The surface covered here is a patch of mixed character on dUTP diphosphatase, the enzyme that breaks down dUTP and so helps keep uracil out of DNA. Strands and loops supply most of it, with a short helical stretch at one edge. Greasy side chains sit beside polar and charged ones, and several backbone groups are open to hydrogen bonding. The binder is a small helical protein of 92 residues. Both the structures and the binding outcomes described below come from a structure prediction model, not from experiments.

Target, dUTP diphosphatase: MIIRIKYFEGATRLSKISKGDWIDVYANKDMFIKEGERAMIPLGFALELPNGWEGHLAPRSSTFKTWGIIQTNSIGVVDSSYIGDNDQWHMPVFCIQGKNEQDGVKGTFIERGDKVAQFRIMEVMPSIEFEEVDTFGNKDRGGFGSTGKK

Starting binder: GETFLEQYLKGEKSAEEFKEYFVDLAKELPDYQNYSEAELERNAEEMVEFIASFSPQARKNLLKLASSGMTEEEALIIMNQLLQQALEAANQ

In the starting model, three binder helices and the loops beside them do the work. Phe50 and Phe54 meet the target's Phe64. Asn61 hydrogen-bonds to the target's Glu35 and to the backbone of its Ile96, while Leu65 rests against Ile70 and Phe94. Further along, Ser68 hydrogen-bonds to Arg38, and Gln81 to the backbone of Gln71. Each mutant below is compared with the current lead, the best design up to that point.

What does an aromatic ring do at position 77, on the binder's helix 5? The edit is Ile77Phe, and the old isoleucine only grazes the target's Asn73.

Prediction: binding strengthens by a large margin, and Ile77Phe becomes part of the current lead. Phe77 now contacts Gln71, Thr72 and Asn73. A likely reason is that the larger, flat side chain covers more of this loop than isoleucine does.

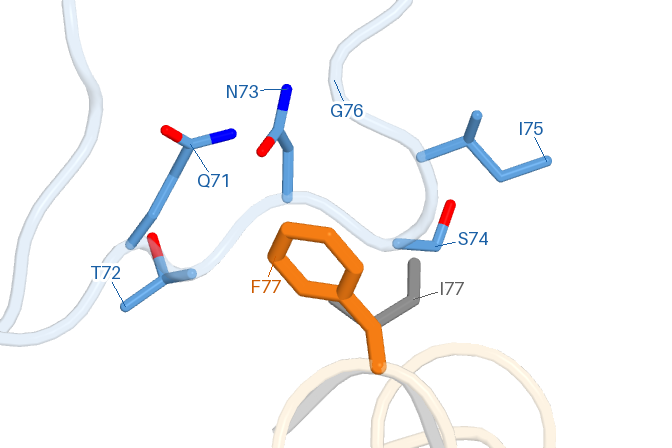
Ile77Phe, with the old side chain in gray, the new one in orange and the target's Gln71 to Gly76 in blue. Each close-up shows one of several predicted models, with close polar atoms joined by dashes; some don't hold up in repeat predictions, and the text doesn't count them.

Can three positions change together, as Phe54Gln + Glu74Arg + Glu88Asp? Phe54, in a loop, touches the target's Phe64 and Ile96. On helix 5, Glu88 touches Ser61, and Glu74 has no steady partner.

Prediction: the mutant is strongly deleterious, and the lead stands. The model gives no trustworthy placement for the new side chains. Losing a greasy ring beside Phe64 and Ile96 may contribute, but the three edits cannot be separated.

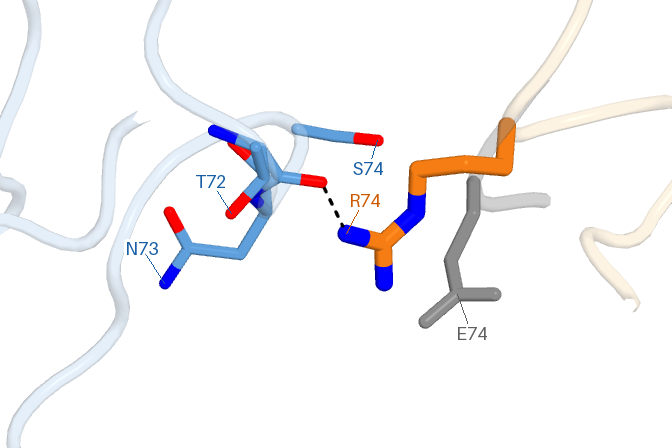
Glu74Arg beside the target's Thr72, Asn73 and Ser74.

How does a positive charge suit position 81, in the middle of helix 5? The edit is Gln81Lys. Gln81 touches the target's Pro59, Ile70 and Gln71, and its side chain hydrogen-bonds to the backbone of Gln71.

Prediction: affinity falls sharply, so Gln81 stays. The lysine has no reliable modelled position. One plausible reason is that a long charged chain is a poor replacement for a neutral amide that both hydrogen-bonds and lies against Pro59 and Ile70.

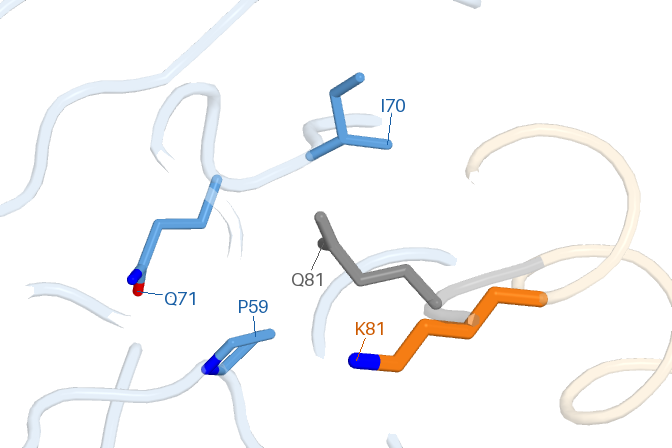
Gln81Lys beside the target's Pro59, Ile70 and Gln71.

Is there something to be had from the target's acidic Glu35? The edit is Gln57Arg, on helix 4, where the glutamine makes only slight contact with Glu35.

Prediction: neutral, with the mutant about level with the lead, which is kept unchanged. Arg57 does form a salt bridge with Glu35, but it also sits close to the target's Lys106, which carries the same charge. The attraction and the repulsion may roughly cancel.

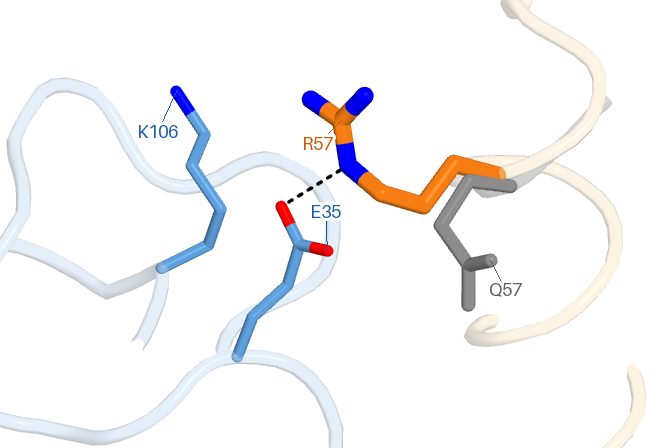
Gln57Arg beside the target's Glu35 and Lys106.

What happens with Leu62Met + Glu74Gln + Glu88Thr? Leu62, on helix 4, touches the target's Ile96. Glu88 touches Ser61, and Glu74 again has no steady partner.

Prediction: a large loss in binding, and none of the edits is carried forward. The new contacts cannot be read with confidence. Methionine is still greasy, so polarity at position 62 does not account for the result, and the combination hides which edit matters.

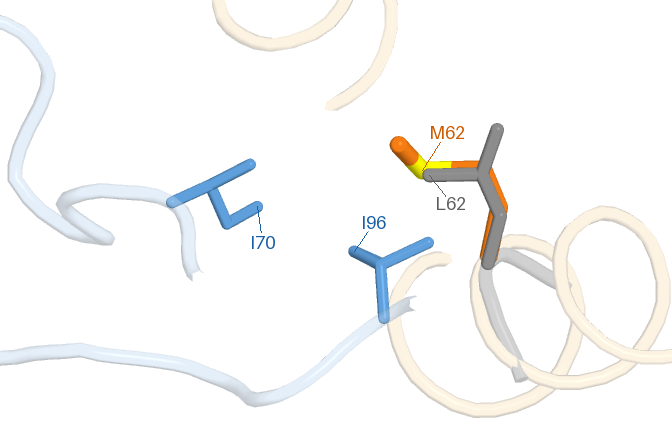
Leu62Met beside the target's Ile70 and Ile96.

How much do three side chains contribute when each is cut back to alanine, as Lys64Ala + Ile78Ala + Glu88Ala? Lys64 lies along the target's Gly36 and hydrogen-bonds to its backbone. Ile78 lightly touches Ile70 and Gln71, and Glu88 touches Ser61.

Prediction: binding weakens greatly, and the lead is unchanged. No dependable pose emerges. Alanine is too small to replace the reach of any of the three, though the shares of the loss are unknown.

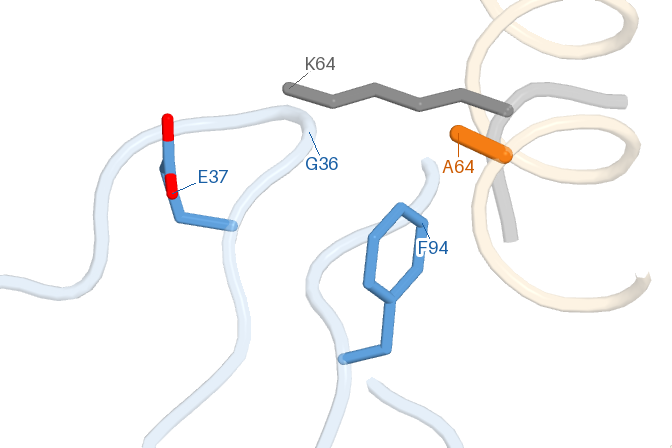
Lys64Ala, laid onto the earlier design's pose, beside the target's Gly36, Glu37 and Phe94.

Does a residue that never meets the target matter? The edit is Leu40Ala, on helix 3, where the leucine has no steady target contact.

Prediction: strongly deleterious, so Leu40 stays. The interface contacts do not explain this. Leucine is much larger than alanine, so the edit may loosen the binder's own packing, but that is only an inference.

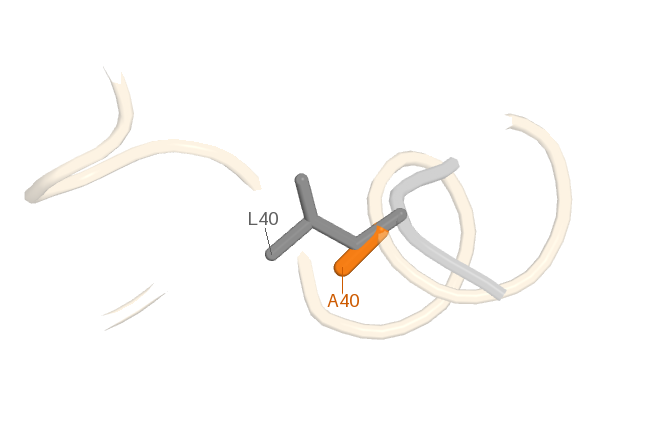
Leu40Ala, laid onto the earlier design's pose, with no target residue close enough to be drawn.

What if helix 5 changes at three points, as Glu74Leu + Phe77Tyr + Gln85Glu? Glu74 has no steady contact, Phe77 covers the target's Gln71, Thr72 and Asn73, and Gln85 touches Phe64.

Prediction: affinity drops heavily, and the lead keeps all three original residues. The altered side chains cannot be placed reliably. The set adds a greasy residue, a hydroxyl and a negative charge at once, so this mutant alone cannot say which one hurts.

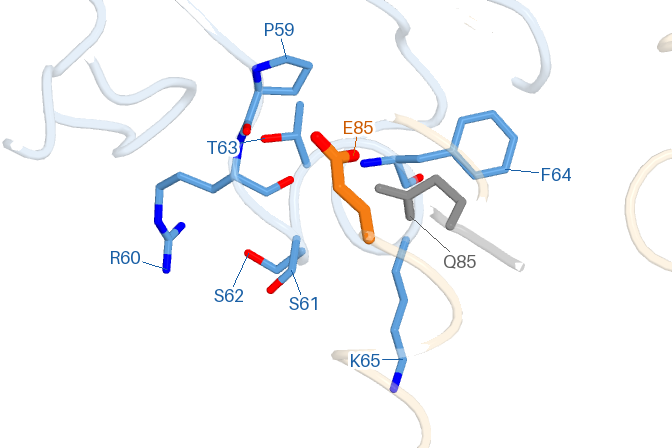
Gln85Glu, laid onto the earlier design's pose, beside the target's Pro59 to Lys65.

Is the length of the side chain important at position 85? Gln85Asn keeps the amide but shortens the chain that touches the target's Phe64.

Prediction: a large loss, with Gln85 retained. The asparagine's contacts are not confidently modelled. Since the chemistry of the group is unchanged, the shorter reach toward Phe64 is the likeliest reason.

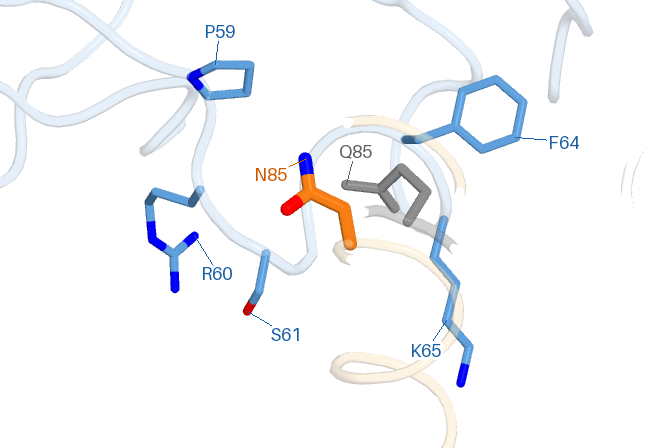
Gln85Asn beside the target's Pro59, Arg60, Ser61, Phe64 and Lys65.

How does the patch respond to Leu65Gln + Ser68Asp + Glu73Leu? Leu65, on helix 4, touches the target's Ile70, Thr72 and Phe94. Ser68, in the next loop, hydrogen-bonds to Arg38, and Glu73 has no steady contact.

Prediction: binding is much weaker, and the lead stands. No firm new contacts can be described. Placing a polar glutamine against Ile70 and Phe94 is a plausible cost, but the other two edits could share the blame.

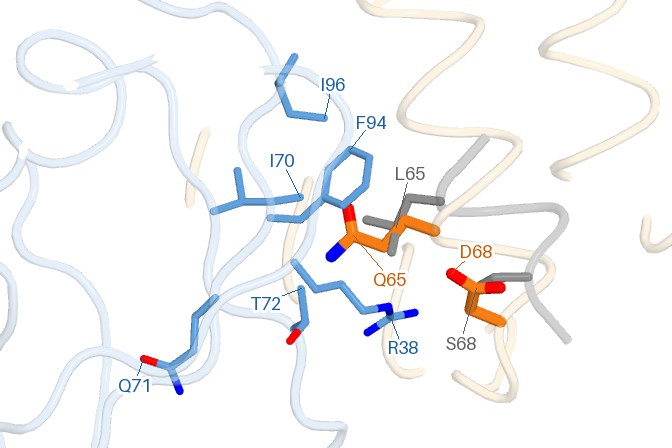
Leu65Gln and Ser68Asp, laid onto the earlier design's pose, beside the target's Arg38, Ile70, Gln71, Thr72, Phe94 and Ile96.

Can a short polar residue stand in for the lysine at position 64? The edit is Lys64Ser, at the spot where Lys64 hydrogen-bonds to the backbone of the target's Gly36.

Prediction: strongly deleterious, even as a lone edit, so Lys64 remains. The model is not sure where the serine sits. Serine can hydrogen-bond too, but it is probably too short to reach Gly36.

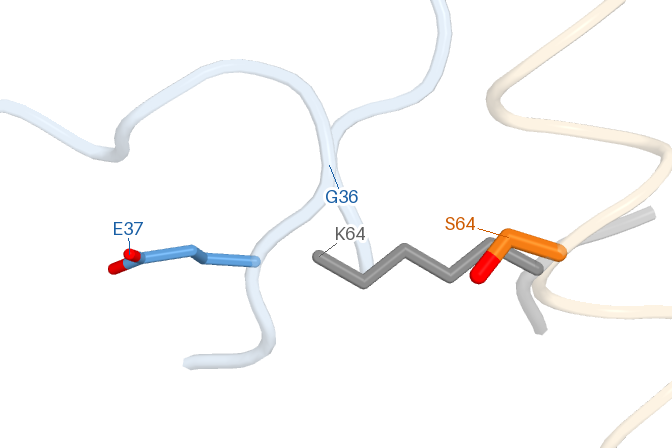
Lys64Ser beside the target's Gly36 and Glu37.

What does Glu74Leu do by itself? The glutamate has no steady target contact, although it sits near the polar Thr72, Asn73 and Ser74.

Prediction: a severe fall in affinity, and the glutamate is kept. Leu74 lightly touches those three target residues, while the neighboring Phe77 loses its contact with Thr72. A greasy side chain is perhaps a poor match for this polar stretch.

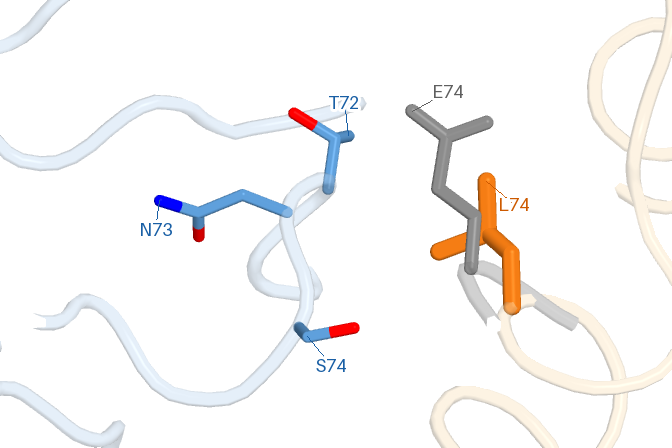
Glu74Leu beside the target's Thr72, Asn73 and Ser74.

Could a greasy residue replace Asn61 on helix 4? The edit is Asn61Ile. Asn61 hydrogen-bonds to the target's Glu35 and to the backbone of Ile96, and also touches Gly36.

Prediction: binding weakens greatly, and Asn61 stays in the lead. The isoleucine has no trustworthy pose. Its side chain cannot hydrogen-bond at all, so both of those links would be lost.

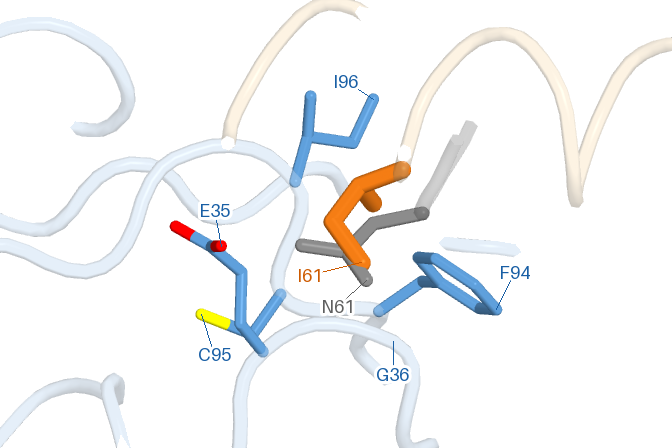
Asn61Ile beside the target's Glu35, Gly36, Phe94, Cys95 and Ile96.

Does position 50, on helix 3, need its phenylalanine? The edit is Phe50His, and the old ring rests against the target's Phe64.

Prediction: beneficial, by a clear but not huge margin, and Phe50His joins Ile77Phe in the lead. His50 touches Phe64 only lightly. Elsewhere, Phe77 gains Ile75 and gives up Thr72. These shifts do not clearly explain the gain.

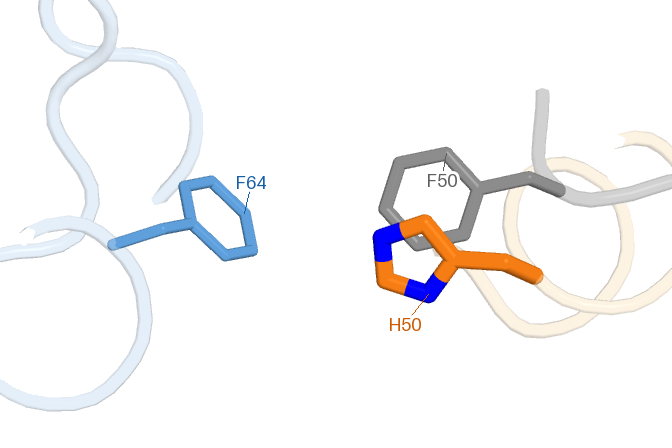
Phe50His beside the target's Phe64.

Can edits away from the interface change the outcome? The mutant carries Phe4Met + Asp31Glu + Tyr35Asn, one on helix 1 and two in loops, and none of the old residues has a steady target contact.

Prediction: affinity rises plainly, and all three edits enter the lead. The new residues do not contact the target either, so the interface offers no explanation, and the gain cannot be divided among them.

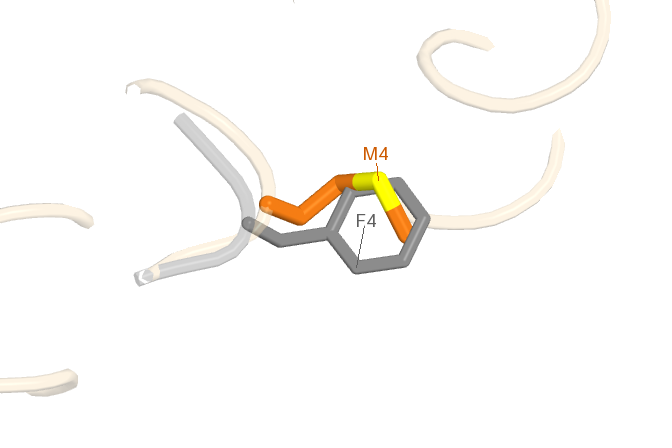
Phe4Met, with no target residue close enough to be drawn.

What becomes of Leu62His + Glu73Arg + Phe77Tyr? Leu62 touches the target's Ile96. In the current lead, Glu73 hydrogen-bonds to Ser74, and Phe77 covers Gln71, Asn73, Ser74 and Ile75.

Prediction: a large loss, and the lead is unchanged. The new side chains are not placed with confidence. Putting a more polar histidine beside Ile96 may be one cost, but the edits cannot be told apart.

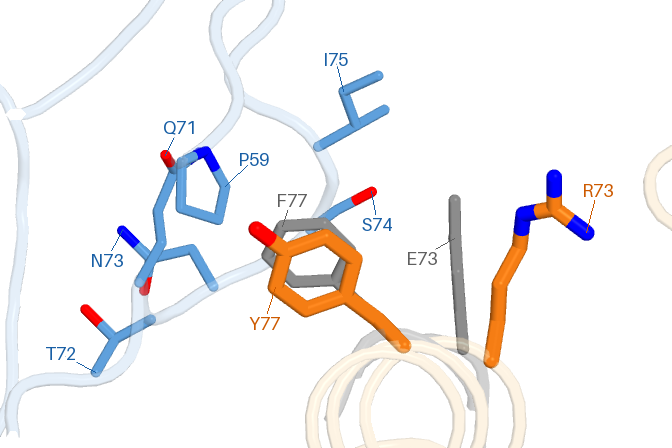
Phe77Tyr and Glu73Arg, laid onto the earlier design's pose, beside the target's Pro59 and Gln71 to Ile75.

Is a side chain of nearly the same size enough at position 61? Asn61Asp replaces the amide that hydrogen-bonds to the target's Glu35 and to the backbone of Ile96 with an acid.

Prediction: strongly deleterious, so asparagine stays. Asp61 still touches Glu35 and Ile96, but the hydrogen bonds are gone. Two negative charges now sit close together, and their repulsion is the likely reason.

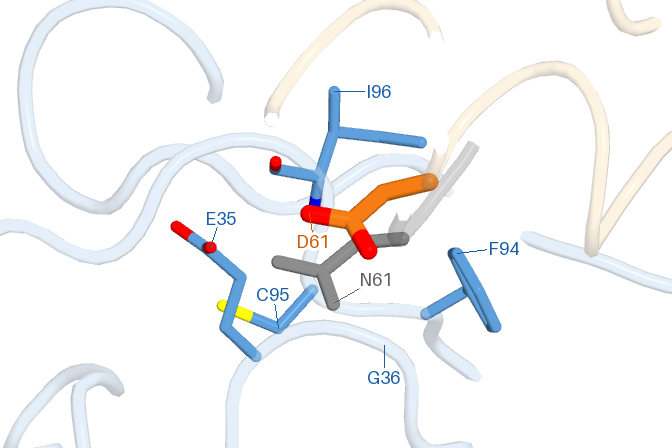
Asn61Asp beside the target's Glu35, Gly36, Phe94, Cys95 and Ile96.

The overall best design therefore carries Phe4Met, Asp31Glu, Tyr35Asn, Phe50His and Ile77Phe, and its predicted binding is far stronger than the start's.

Final binder: GETMLEQYLKGEKSAEEFKEYFVDLAKELPEYQNNSEAELERNAEEMVEHIASFSPQARKNLLKLASSGMTEEEALFIMNQLLQQALEAANQ

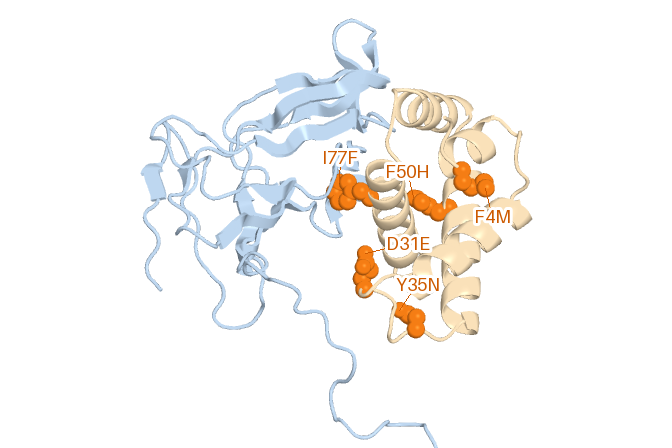
The whole final complex, with the target in pale blue, the binder in pale orange and the side chains that differ from the start as orange spheres.

What does this target want from a binder? The predictions favor a neutral hydrogen-bonding side chain at position 61, facing Glu35 and Ile96. Asparagine fits, while isoleucine and aspartate each fail alone. Position 64 favors a long side chain that reaches the backbone of Gly36, as lysine does, and serine is a poor substitute. Glutamine is favored at 81, where it meets Gln71, and at 85, where its length seems to suit Phe64.

Across the Gln71 to Ile75 stretch, a broad phenylalanine at 77 is the clearest gain at the interface. Tyrosine there appears only in losing combinations, so its own effect is open. Nearby, leucine at 74 is best avoided.

Greasy residues at 54, 62 and 65 line up with Phe64, Ile96 and Phe94, and keeping them is the cautious choice, although their replacements were only modelled alongside other edits. The same doubt covers Ser68 with Arg38, and Glu73 with Ser74. An arginine at 57 gains a salt bridge but no predicted benefit.

Finally, contacts are not the whole story. Leu40 matters without touching the target, histidine at 50 helps despite a lighter touch, and the edits at 4, 31 and 35 help as a set for reasons the interface does not show.